# Mutational analysis of a nanobody against a heavy-metal-associated domain protein

The starting design is a 119-residue nanobody (VHH) whose placement on the target cannot be modelled with confidence. The target is a heavy-metal-associated domain-containing protein from Bacteroidota, and the sequence shown may be a single domain of it. All structures and binding outcomes here are computed, not measured.

Target: MVKVFKTDVAYTEKAKHIVHHLLQKYPYLCINFDLEDEDKIMRIEGTFFKAADIIHCLKEQGHCCVDLPIDLE

Starting design: EVQLVESGGGLVKPGGSLRLSCAASGFTLSDNYNFWFRQAPGKEREFVSAILSSGRTYYADSVKGRFTISRDNAKNSLYLQMNSLRAEDTAVYYCVTLMVEDSEGTRYWGQGTLVTVSS

Predicted starting complex, target first:
Amino acid sequence: MVKVFKTDVAYTEKAKHIVHHLLQKYPYLCINFDLEDEDKIMRIEGTFFKAADIIHCLKEQGHCCVDLPIDLE
Amino acid sequence: EVQLVESGGGLVKPGGSLRLSCAASGFTLSDNYNFWFRQAPGKEREFVSAILSSGRTYYADSVKGRFTISRDNAKNSLYLQMNSLRAEDTAVYYCVTLMVEDSEGTRYWGQGTLVTVSS
Repeated sequence: MVKVFKTDVAYTEKAKHIVHHLLQKYPYLCINFDLEDEDKIMRIEGTFFKAADIIHCLKEQGHCCVDLPIDLE
Repeated sequence: EVQLVESGGGLVKPGGSLRLSCAASGFTLSDNYNFWFRQAPGKEREFVSAILSSGRTYYADSVKGRFTISRDNAKNSLYLQMNSLRAEDTAVYYCVTLMVEDSEGTRYWGQGTLVTVSS
């Protein structure tokens, strides 16, 4: 399953922290940020995760996260 | 008032082409994320294509290489060029916008335009 999120994460160091934080909860996910993209796209590939939980995790880190209705399976 | 109005649907033979249009009013398409979804009879709505405010595009695997999403910012209109149409492309096609600055992620849907692919 591949999900695409729009974020407001602007800095590489914060993106690394968020990836680390998410992998503590979801150790089998593949998580990538495209910070060169103006939408600061976060791509998550893996199984058994909910978009709502991802959004909540980013909100706890002080960032907005929007689940894009894009289905890339 | 936010409105999305689709047009360009119709009956076409397999292998044919159609171009769908979506005229937007009450907001600027290029400031937001724009989508085509479709719903075949008896099926759930499914993602077809997206164009983000950046111009970045996405396509469902089932339409990649046959469909092209585009946006004319001067006309505030979204388009879907559909080539090499197949019977399985028969559906109601919806223009959808996700409002980027809305904290709730509000999505607006058009009324849909019917595409029938039949010999």

Residues are numbered sequentially along each chain, not by an antibody scheme. Each variant is built on, and compared with, the best design so far, called the parent sequence.

## A50V

With A50V in place, predicted binding to the target is weaker than for the parent sequence. The mutation replaces a methyl group in CDR2 with a larger, branched side chain. Neither design has a reliable placement, so contacts cannot explain the loss. The binder keeps A50.

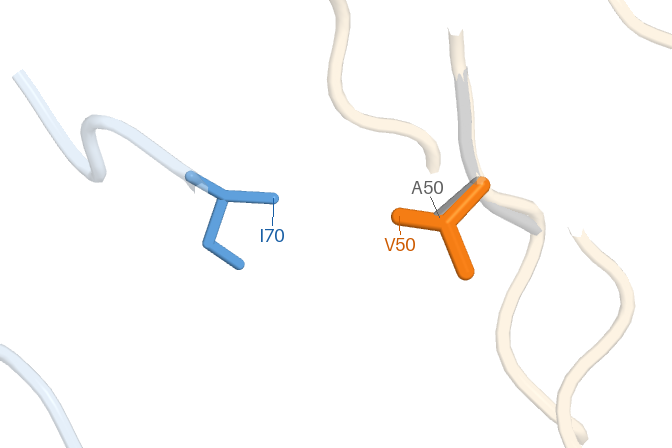
A50V near target I70, with the old binder laid onto the new pose; in the close-ups, the old side chain is gray, the new one orange and target residues blue. Only one of the repeated predictions is pictured each time, with dashes for its possible hydrogen bonds; some don't hold up in repeat predictions, and the text doesn't count them.

## L52I

The binder bearing L52I is predicted to underperform the parent sequence. This CDR2 mutation preserves size and hydrophobicity but moves the branch point toward the backbone. Both complexes are again too uncertain to interpret, and the binder retains L52.

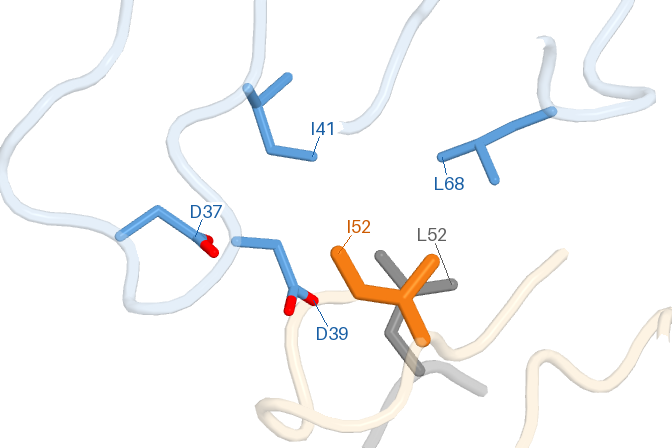
L52I with target D37, D39, I41 and L68.

## D102G

With D102G, the modelled association with the target seems to improve greatly. The binder now adopts a well-defined position, in which G102 of CDR3 only grazes target C64 and V66. So little contact is unlikely to account for the gain. Removing the aspartate may relieve an unfavorable charge or crowding, or glycine may allow a better loop conformation. This variant becomes the parent sequence.

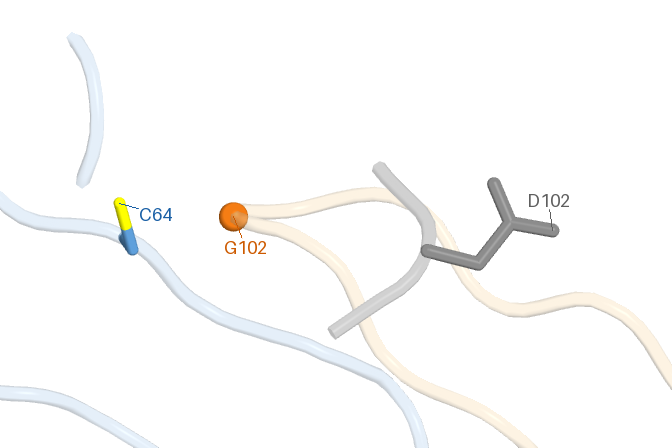
D102G near target C64, with the old binder laid onto the new pose.

## S54Y

For S54Y, the prediction is essentially no change from the parent sequence. In CDR2, S54 rests against target E38 and forms a backbone hydrogen bond with it. Tyrosine loses that bond but lies against both E38 and D39 of this acidic target loop, so the changes may offset each other. The mutation is not carried forward.

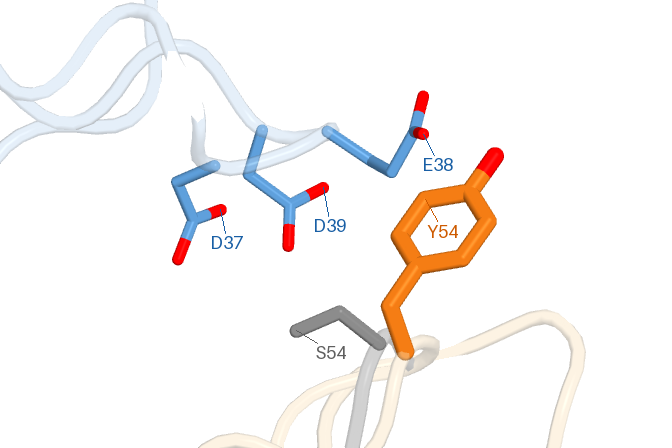
S54Y with target D37, E38 and D39.

## S53A

With S53A in place, computed binding is about the same as for the parent sequence. S53 of CDR2 makes only marginal contact with target E38 and D39, and alanine makes none that persists. The neighboring binder residue S54 also stops packing against target E38. The hydroxyl at position 53 appears to contribute little in this background, and the parent sequence is unchanged.

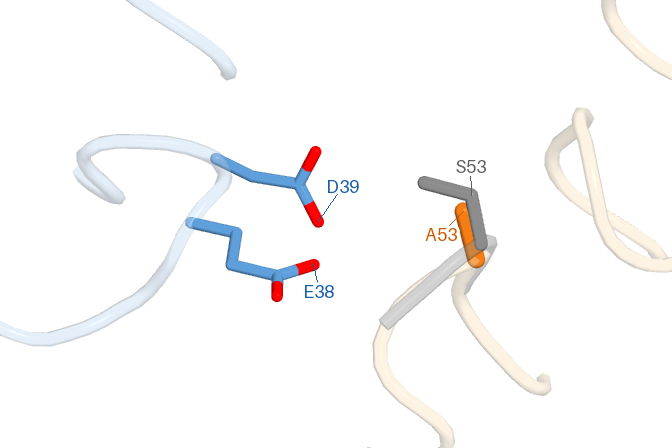
S53A with target E38 and D39.

## Y33H

The Y33H variant is predicted to underperform the parent sequence. In CDR1, Y33 sits against target K6, D39 and L68 and hydrogen-bonds to D39. Histidine loses the bond and only brushes these residues, suggesting that its smaller, more polar ring fills the site poorly. Tyrosine is retained.

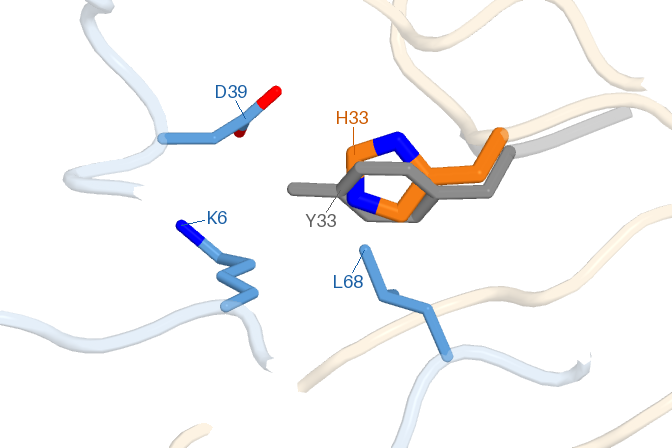
Y33H with target K6, D39 and L68.

## F35I/Y59E

With F35I/Y59E, the modelled association seems to deteriorate sharply. In the parent sequence, F35 of CDR1 lies against target P69 and I70, while Y59 of CDR2 just reaches target L72. The variant gives up both aromatic rings, adds a negative charge and can no longer be placed reliably. This comparison alone cannot assign the loss to either mutation, and neither is kept.

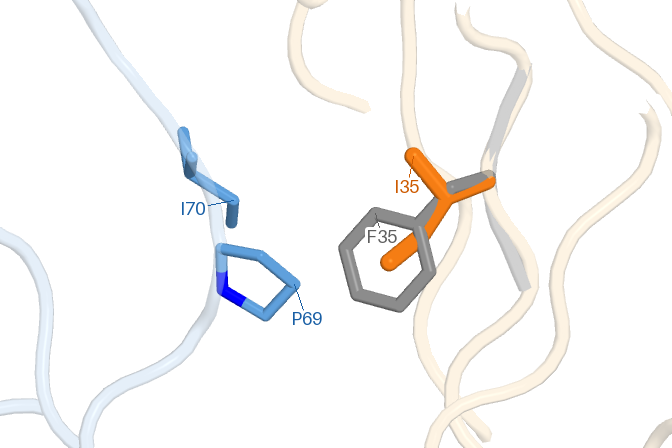
F35I near target P69 and I70, with the double variant laid onto the earlier design's pose.

## F35V

For F35V, the prediction is a regression from the parent sequence. Where the phenyl ring covers target P69 and I70, valine retains only a light contact with P69. Elsewhere, binder L98 gains packing against target P69, while binder L52 loses its packing against target L68. These shifts apparently do not make up for the missing ring, and the binder keeps F35.

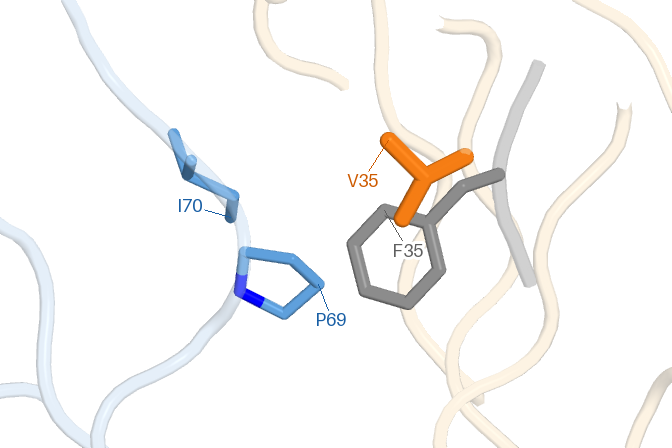
F35V with target P69 and I70.

## F35I

With F35I alone, predicted binding is far weaker than for the parent sequence. The ring that meets target P69 and I70 is gone, and the binder has no dependable placement. F35I is thus sufficient for a loss like that of the double variant, although the effect of Y59E remains unknown.

Both isoleucine and valine branch at the β-carbon, and probably neither can reproduce the broad face of phenylalanine. The contacts do not explain why isoleucine costs more. The mutation is discarded.

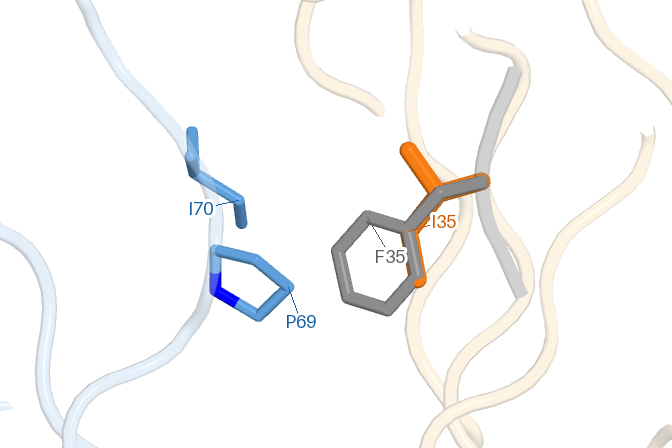
F35I with target P69 and I70.

## Y33F/R107I

The binder bearing Y33F/R107I is predicted to outperform the parent sequence. F33 cannot hydrogen-bond to target D39 as tyrosine does, but its ring stays seated against target K6, D39 and L68. In CDR3, R107 rests on target P69, whereas the uncharged I107 only skims it.

CDR2 contacts also shift: binder L52 moves from target L68 to I41, and binder S53 gains a hydrogen bond to target D39, perhaps replacing the one lost. Neither mutation is tested alone, so the gain belongs to the pair. Both are carried forward.

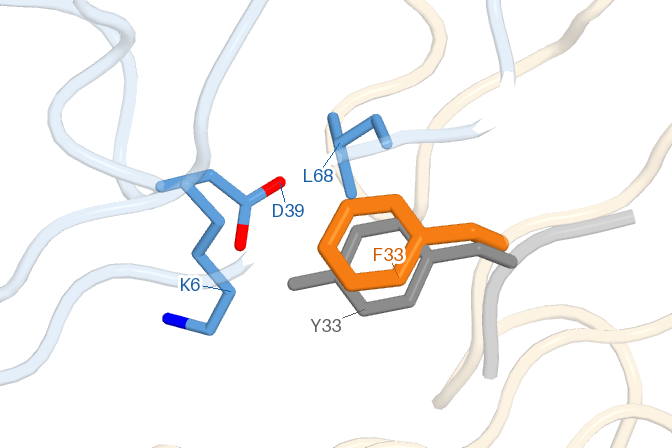
Y33F with target K6, D39 and L68.

## S53R

With S53R, the modelled association seems to improve. The serine's hydrogen bond to target D39 gives way to salt bridges with target E38 and D39, along with packing against E38. Charge complementarity with this acidic loop is the likely source of the gain.

There are apparent costs: the arginine approaches the positively charged target K6, binder S54 loses its backbone hydrogen bond and packing with target E38, and binder R56 loses a salt bridge with target D37. The balance is still favorable, and S53R joins the parent sequence.

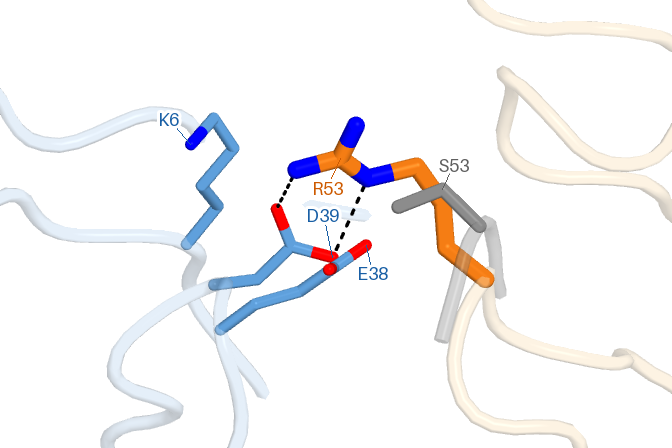
S53R with target K6, E38 and D39.

## V100T

For V100T, the prediction is no appreciable change from the parent sequence. V100 of CDR3 lies against the target strand residues K6 and V66. The similarly shaped threonine preserves these contacts and adds a hydrogen bond to K6, while binder S103 gains one to the backbone of target C65. The new bonds may only repay the cost of removing polar groups from water. Valine is retained.

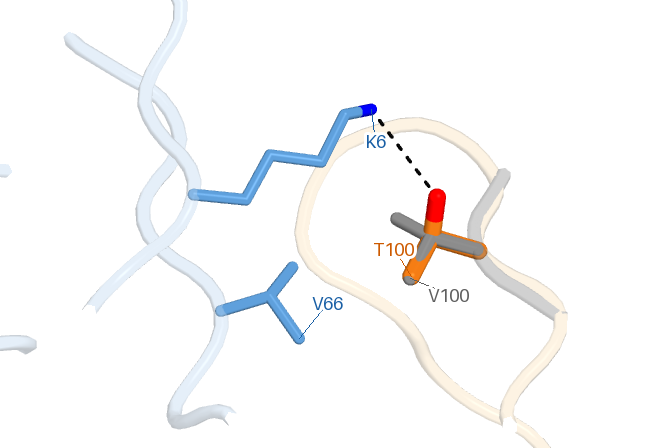
V100T with target K6 and V66.

## S103W

With S103W in place, expected binding is about the same as for the parent sequence. S103 of CDR3 contacts target C64, whereas tryptophan spreads across target K6, T7, D8, C64, C65 and V66. A close approach between the negative charges of binder D61 and target E73 also disappears. The contacts do not explain why these changes bring no gain, and the mutation is not adopted.

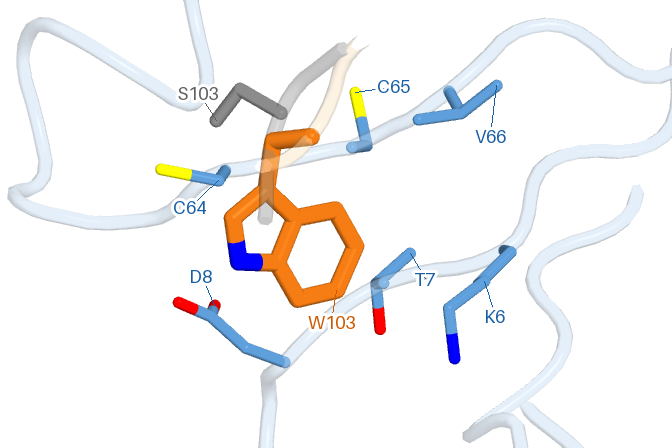
S103W with target K6, T7, D8, C64, C65 and V66.

## S103E

The S103E variant is predicted to perform like the parent sequence. Glutamate rests against target C64, as serine does, and forms no salt bridge. Together with the tryptophan result, this suggests a position tolerant of both bulk and negative charge. The binder keeps S103.

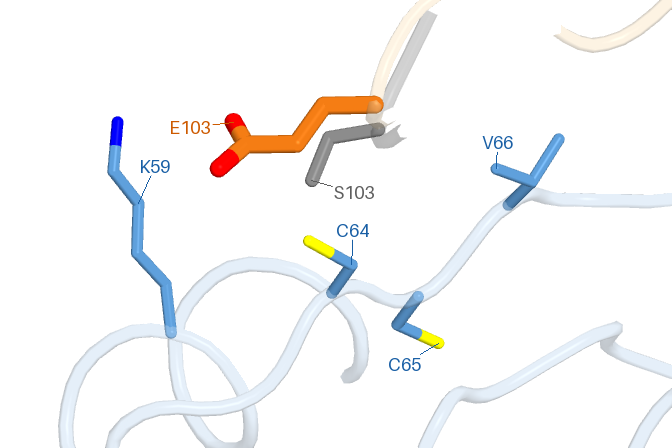
S103E with target K59, C64, C65 and V66.

## Y59R

With Y59R, the modelled association seems to hold. Tyrosine and arginine each make only glancing contact with target L72, so this CDR2 position is probably too peripheral for the exchange to matter. The parent sequence is unchanged.

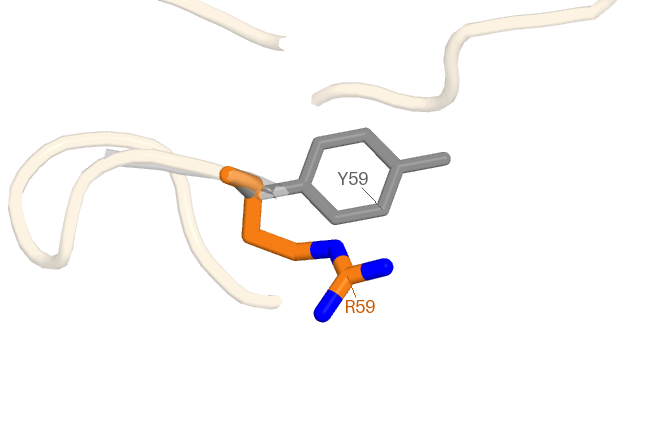
Y59R, with no target residue close enough to be drawn.

## F33T

For F33T, the prediction is a large regression from the parent sequence. The phenyl ring fits against target K6, D39 and L68, but threonine loses K6 and scarcely reaches the others. Binder framework residue F47 also loses its packing against target L72. As with histidine, a smaller and more polar side chain seems unable to span this site, and phenylalanine is retained.

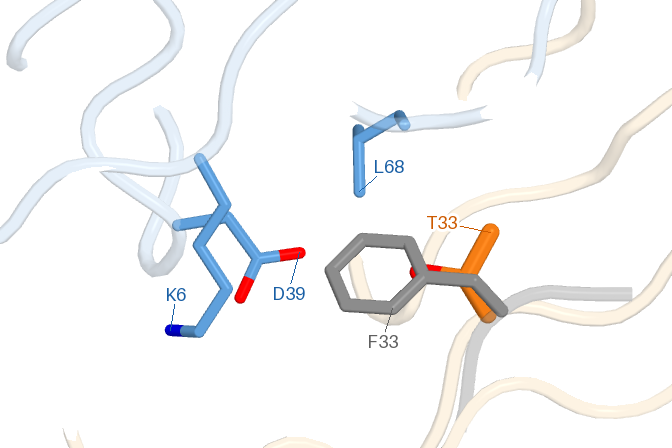
F33T with target K6, D39 and L68.

## Final design: Y33F/S53R/D102G/R107I

The best design carries Y33F/S53R/D102G/R107I. It is predicted to bind far better than the starting design, and its interface is modelled with confidence.

Final design: EVQLVESGGGLVKPGGSLRLSCAASGFTLSDNFNFWFRQAPGKEREFVSAILRSGRTYYADSVKGRFTISRDNAKNSLYLQMNSLRAEDTAVYYCVTLMVEGSEGTIYWGQGTLVTVSS

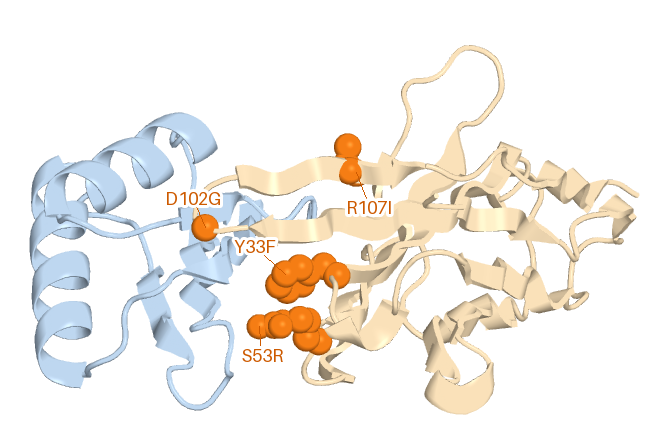
The whole final complex, with the target pale blue, the binder pale orange and the side chains that differ from the start as orange spheres.

## What the target asks of a binder

The predictions favor large aromatic side chains at binder positions 33 and 35. F33 spans target K6, D39 and L68, and F35 covers target P69 and I70. Around them, binder F37, F47, A50, Y58 and L98 line the target's L68–L72 loop, while binder L52 meets target I41 and binder V100 meets target K6 and V66. The roles of binder F37, F47, Y58 and L98 rest on modelled contacts alone, since none is mutated.

Beside this largely hydrophobic surface, the predictions favor arginine at binder position 53, opposite target E38 and D39. They strongly favor glycine over aspartate at binder position 102, despite its minimal contact. I107 is supported only in combination with Y33F.

The changes to avoid are smaller polar residues at binder position 33 and β-branched aliphatic residues at 35. A50V and L52I are also disfavored, although they are tested only in the starting design. Binder positions 54, 59, 100 and 103 tolerate the single mutations tried, but added contacts, where they occur, bring no predicted gain in binding.